The target is large ribosomal subunit protein eL14 from Methanococcus maripaludis.

Target sequence: MAAIEVGRVCIKTLGREAGNTCVIVEVLDKNFVVIDGSVKRRRCNLKHVEPTDKKVDLEKAASTEEVKLALDAAGLL

Starting nanobody, numbered sequentially along its chain: QVQLVESGGGMVQPGGSLRLSCAASGFTFSTYVMSWVRRAPGKGPEWVSTIYQDAGRTSYADSVKGRFTISRDNAKNTLYLQMNSLKPEDTALYYCTAAGLTLENGETYVTFYWGQGTQVTVSS

A model of the two together, with the target as the first chain:
Amino acid sequence: MAAIEVGRVCIKTLGREAGNTCVIVEVLDKNFVVIDGSVKRRRCNLKHVEPTDKKVDLEKAASTEEVKLALDAAGLL
Amino acid sequence: QVQLVESGGGMVQPGGSLRLSCAASGFTFSTYVMSWVRRAPGKGPEWVSTIYQDAGRTSYADSVKGRFTISRDNAKNTLYLQMNSLKPEDTALYYCTAAGLTLENGETYVTFYWGQGTQVTVSS
């Protein structure tokens, strides 16, 4: 079972960025997180992402550029 | 403890060549996929090239294909980028990156490292 936490690689499932890979960069509460990556950095409802079994090791304050680099690297694996 | 240290950057005129090196320590180099990524002034990172663990599998961004050659020496824990026919648009800070997988407590972690970069400046 994939935990919802900072560094969790997810797939956006709803909206115009559906299908794009993202990473949780902040957990706000039980229903909302902040995502970044192949999506614009934004607050997102957990119902609109599907967590994967992959996690990237990111600092809480990671920049959008660092998130994109980590996601690109993850895609090579 | 993990270190990726890039070197070999410098100033060169268009048409020139440079060879970048990346010395790796603190992890098992041979099990990691290695890449070069560059950041031009005012722009985000741009993937340049990737070399897989056995060194026989490589890939390149279209913008550098035919001009750049990535290689690795797993015995020396070193990644290389030979850059020929350099153009002004190749001006950037070049980073070495390493990616691998680890399993801890039943979870798969993507381990990702990058260095501080080495500056390449191509100007007439």

Every structure and binding effect described here is computed, and none has been measured.

## Positions 109, 110 and 111

Could you tell me whether Y109I, V110I and T111R, all in the binder's CDR3 loop, together improve affinity? Yes, predicted affinity improves, and this variant becomes the reference, the design that further swaps build on and are compared with.

Binder Thr111 has no stable partner, whereas Arg111 forms a salt bridge with target Asp57. The larger Ile110 keeps valine's packing against target Val56, Ala74 and Leu77 and its backbone hydrogen bond to Lys55, adding contact with Lys54 and a backbone bond to Asp57. Ile109 rests against target Lys55, as tyrosine does. The added contacts plausibly help, but no single swap can take the credit.

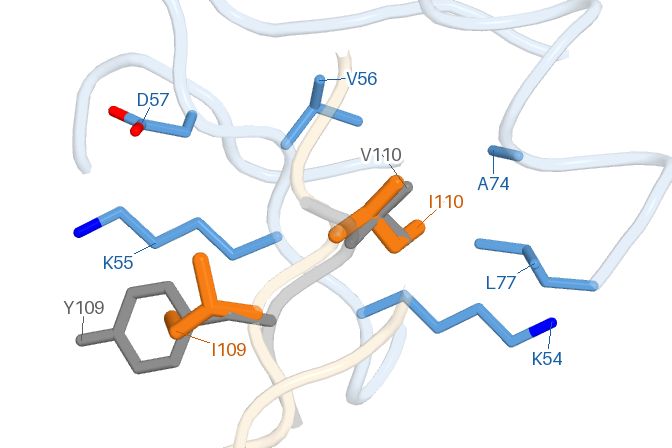
V110I and Y109I beside target Lys54 to Asp57, Ala74 and Leu77, with old side chains gray, new ones orange and target residues blue. Throughout, dashed lines are the polar contacts of just the one model drawn; the text goes by what most predictions agree on, which may be fewer bonds.

## Position 100

How does G100D, in CDR3, alter the way the binder recognises the target? Predicted recognition worsens, so the reference stands.

Binder Gly100 only grazes target Leu77, and aspartate finds no lasting partner. The binder shifts, gaining contacts with target Leu69 and Ala73 but losing others, including its Arg39 salt bridge to target Glu65. An unpaired charge near a nonpolar surface may be costly, or the loop may need glycine's flexibility.

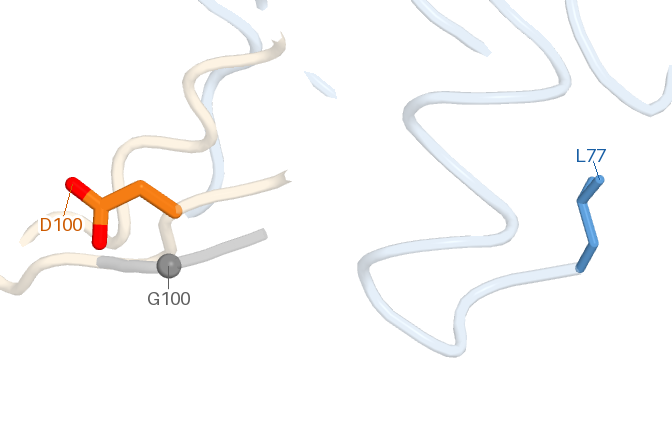
G100D beside target Leu77.

## Arginine at 52

True or false: compared with the reference, Y52R in CDR2 changes binding very little? True, by prediction, and the swap is set aside.

Tyrosine hardly reaches target Leu76, while arginine lies against it and hydrogen-bonds to its backbone. Binder Val33 loses its own contact with that leucine, so gains and losses may cancel.

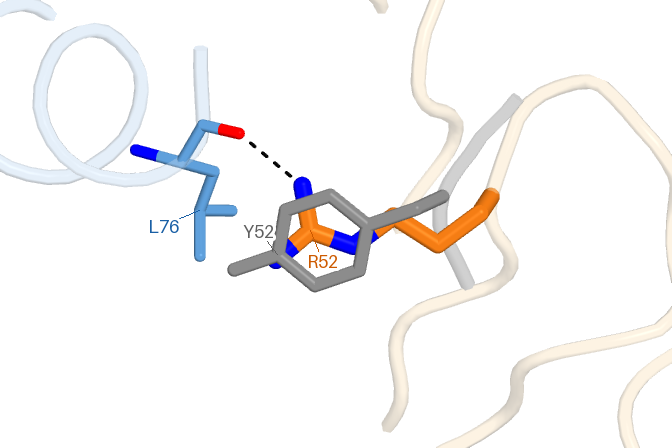
Y52R beside target Leu76.

## Positions 33, 101 and 110

Would you say that V33F in CDR1, with L101F and I110Q in CDR3, improves affinity? No, predicted affinity drops sharply, and none is kept.

In the reference, all three binder residues touch target Leu77. The variant cannot be placed on the target with confidence, so its contacts are unknown. The phenylalanines may crowd this nonpolar patch, and glutamine may be too polar for it, but their effects cannot be separated.

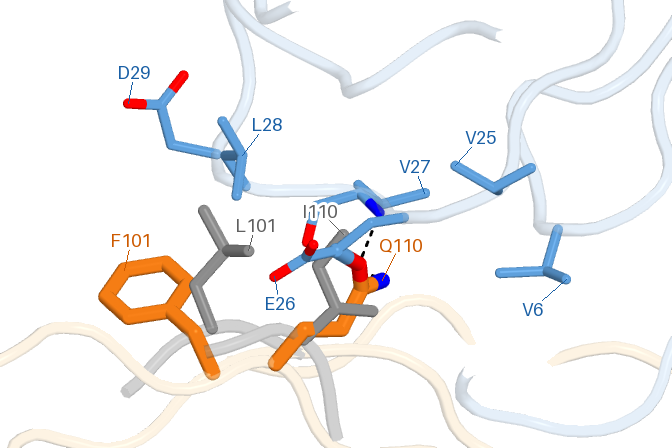
I110Q and L101F, with the old binder laid onto the new pose, near target Val6 and Val25 to Asp29.

## Positions 52, 99 and 112

What happens to recognition when Y52R joins the CDR3 swaps A99N and F112L? Modelled recognition is about the same, and the reference stays.

Binder Arg52 now forms a salt bridge with target Asp72 and bonds to the backbone of Asp72 and Ala73. Asn99 trades alanine's contact with target Leu77 for hydrogen bonds to the backbone of Leu69 and Ala70. Leu112 keeps phenylalanine's contact with target Leu69 but loses Ala73. The binder also shifts and gives up its Arg39 salt bridge, which may help offset the new bonds.

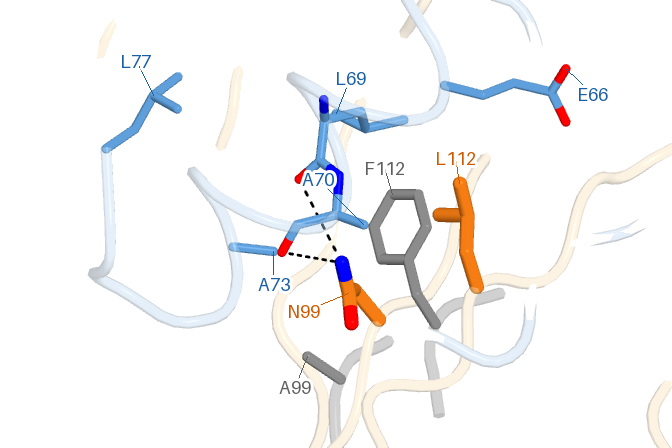
A99N and F112L among target Glu66, Leu69, Ala70, Ala73 and Leu77.

## Positions 99, 108 and 110

True or false: the CDR3 swaps A99Y, T108D and I110P leave binding much as it is? False; predicted binding deteriorates, and the variant is dropped.

The binder adopts a different pose. Its residues 99 and 110 leave the patch around target Leu77 for Ile4 and Leu46, while its Asp108 pairs with target Lys30. Proline lacks a backbone hydrogen to donate and could disrupt pairing with the target's strand, and tyrosine may not fit alanine's space. Any of the three swaps could contribute.

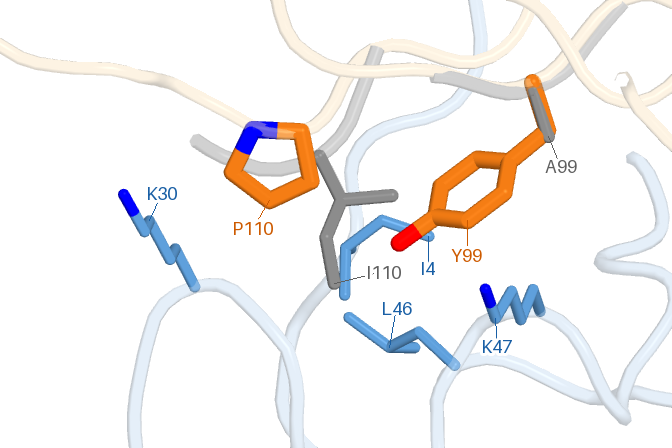
I110P and A99Y, with the old binder laid onto the new pose, near target Ile4, Lys30, Leu46 and Lys47.

## Position 110

Can you tell whether I110W alone improves affinity? No, computed affinity falls steeply, so isoleucine stays.

Binder Ile110 sits against target Val56, Ala74 and Leu77 while its backbone pairs with Lys55 and Asp57. With tryptophan, no reliable binding arrangement emerges. Its double ring is probably too bulky for this space between strand and helix, however hydrophobic it is.

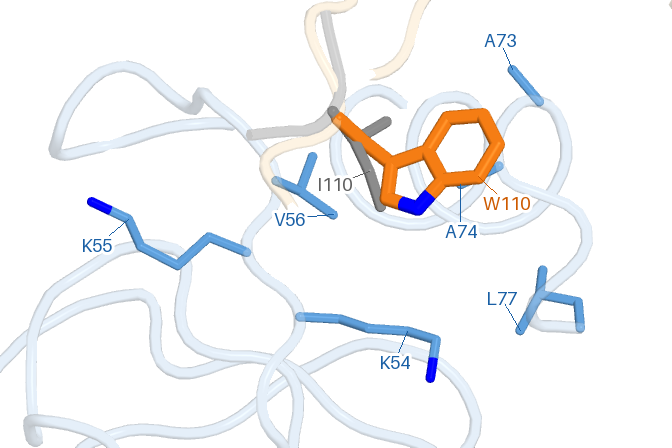
I110W among target Lys54 to Val56, Ala73, Ala74 and Leu77.

## Lysine at 52

How does Y52K affect recognition of the target? Predicted recognition is essentially unchanged, and the swap is not kept.

Lysine replaces tyrosine's glancing contact with a hydrogen bond to the backbone of target Leu76. As with arginine alone, that bond seems worth little, perhaps because water can serve both partners equally well.

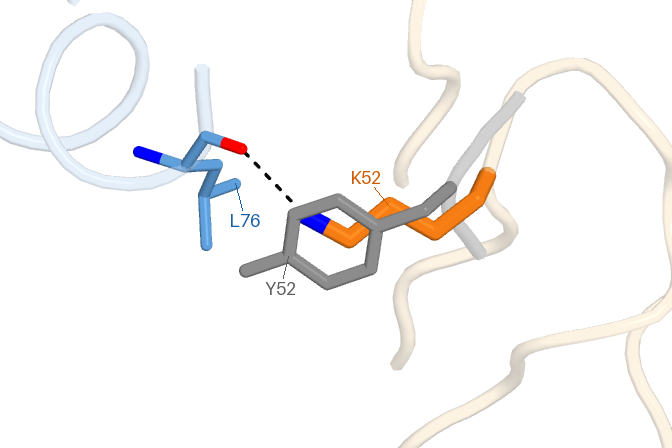
Y52K beside target Leu76.

## Position 99

True or false: A99V makes very little difference to binding? False; predicted binding improves, and this variant becomes the reference.

Binder Val99 touches the same target residues as alanine, Ala73 and Leu77, so no new partner explains the gain. Its extra methyl groups probably fill the nonpolar space more snugly.

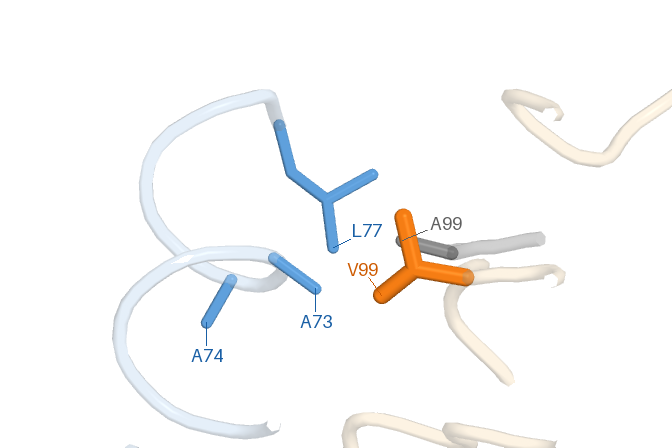
A99V beside target Ala73, Ala74 and Leu77.

## Position 109

Would you expect I109Q to improve affinity? No, modelled affinity is steady, and isoleucine remains.

Binder Ile109 lies against target Lys55 and Asp57, whereas glutamine only brushes Lys55. The binder shifts, losing its Arg39 salt bridge while its Trp47 gains contacts with target Glu65 and Leu69. Position 109 appears fairly tolerant.

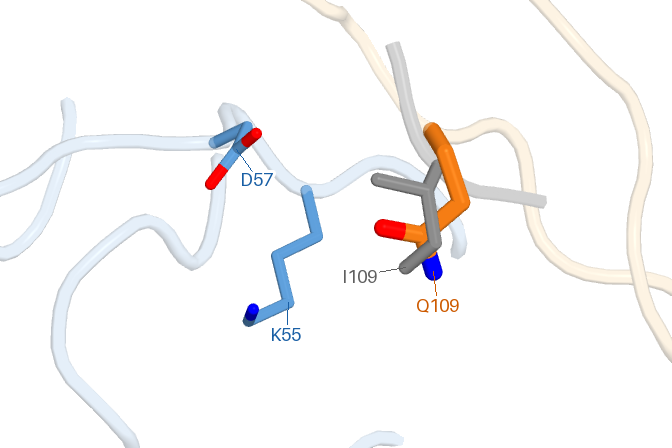
I109Q beside target Lys55 and Asp57.

## Positions 52 and 112

How do Y52R and F112L alter recognition now that binder Val99 is present? Predicted recognition improves, and both swaps enter the reference.

In a shifted pose, binder residue 52 moves from skimming target Leu76 to forming a salt bridge with Asp72 and hydrogen bonds to the backbone of Asp72 and Ala73. Leu112 touches target Glu66 and Leu69, giving up phenylalanine's contacts with Ala70 and Ala73. Binder Val99 and Ile110 both reach target Ala70, though the binder's Arg39 salt bridge is lost.

Since Y52R alone is neutral earlier, the smaller residue at 112 may let arginine reach a better partner, but F112L is never tried alone. The same pair brings no gain alongside Asn99, which suggests that valine suits this arrangement better.

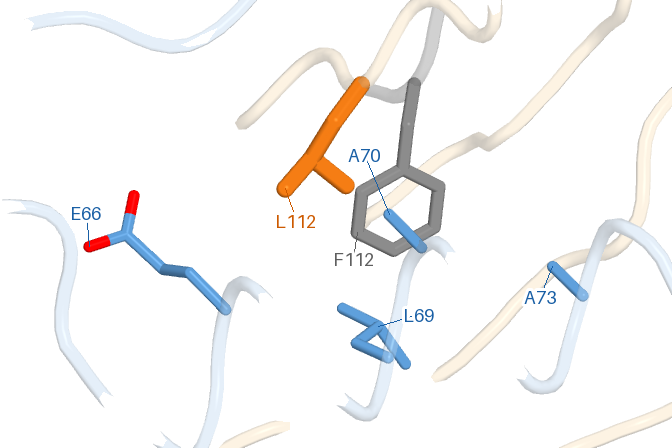
F112L beside target Glu66, Leu69, Ala70 and Ala73.

## Position 106

True or false: G106K, in CDR3, hardly changes binding? True; computed binding is about the same, and glycine stays.

Both residues make only faint contact with target Asp53, and lysine forms no salt bridge there. An opposite charge that is merely nearby seems to offer little.

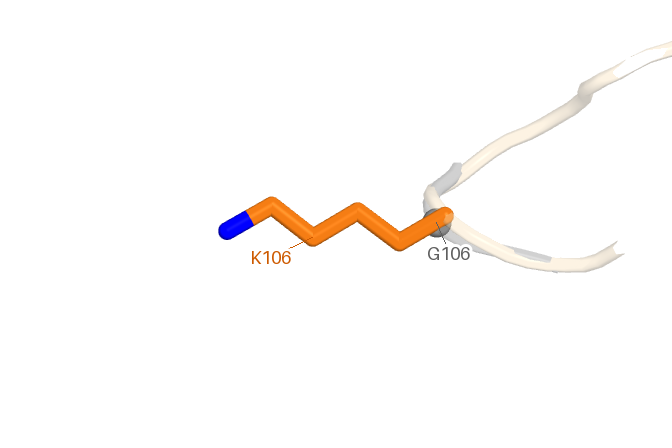
G106K, with no target residue close enough to be drawn.

## Position 108

Could you say whether T108D by itself improves affinity? No, predicted affinity drops, so threonine is retained.

Binder Thr108 pairs its backbone with target Asp53 and Lys55 and leans against Lys54. Aspartate keeps these contacts and adds a salt bridge to target Lys54, but also brings its negative charge close to Asp53. That repulsion may outweigh the new attraction. Binder Arg52 also loses its bond to target Ala73.

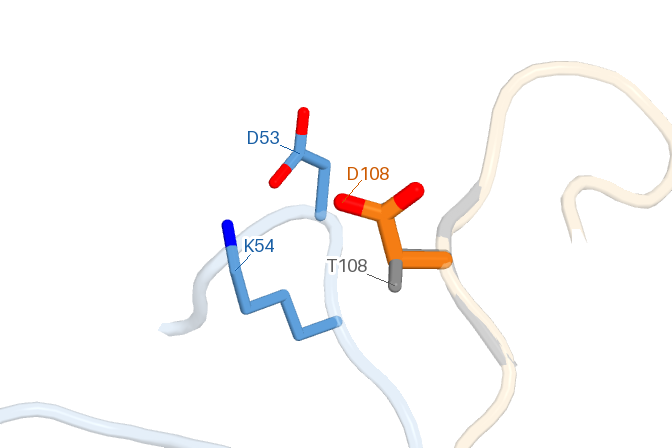
T108D beside target Asp53 and Lys54.

## Position 112

How does L112I change the way the binder recognises the target? Predicted recognition improves slightly, and the swap is kept.

Isoleucine retains leucine's contact with target Glu66 and exchanges Leu69 for Ala70. Binder Val99 loses its contact with that alanine, while framework Trp47 gains packing and a hydrogen bond with target Glu65. Branching nearer the backbone may fit the helix surface a little better.

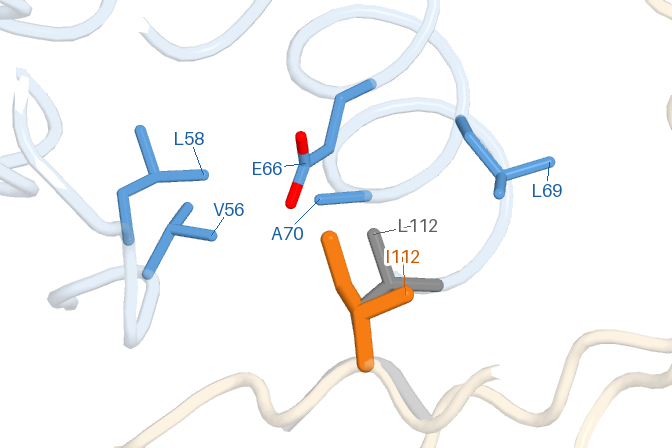
L112I among target Val56, Leu58, Glu66, Leu69 and Ala70.

## What the target wants

The best design overall carries Y52R, A99V, Y109I, V110I, T111R and F112I. It is predicted to bind far better than the start, with a confidently modelled interface.

Final sequence: QVQLVESGGGMVQPGGSLRLSCAASGFTFSTYVMSWVRRAPGKGPEWVSTIRQDAGRTSYADSVKGRFTISRDNAKNTLYLQMNSLKPEDTALYYCTAVGLTLENGETIIRIYWGQGTQVTVSS

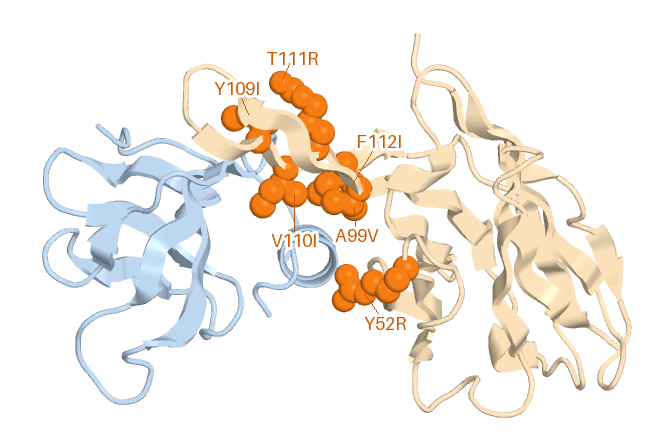
The whole final complex, with the target pale blue, the binder pale orange and side chains that differ from the start as orange spheres.

The predictions favor a CDR3 that pairs its backbone, through residues 108 and 110, with target Asp53, Lys55 and Asp57. They also favor compact, branched, nonpolar side chains against the target's helix: binder Val99 on target Leu69 and Ala73, Ile112 on target Glu66 and Ala70, and Ile110 spanning target Ala70, Ala74 and the strand's Val56.

Around this core, the favored design has charges with direct partners. Binder Arg52, Arg111 and Glu107 meet target Asp72, Asp57 and Arg8 respectively, although both arginines enter alongside other swaps and Glu107 is never varied. Binder positions 106 and 109 tolerate the polar replacements tried.

The predictions argue against aspartate at binder positions 100 and 108 and against tryptophan at 110. Glutamine or proline at 110 and aromatic rings at 33, 99 or 101 are also suspect, though they appear only in combinations.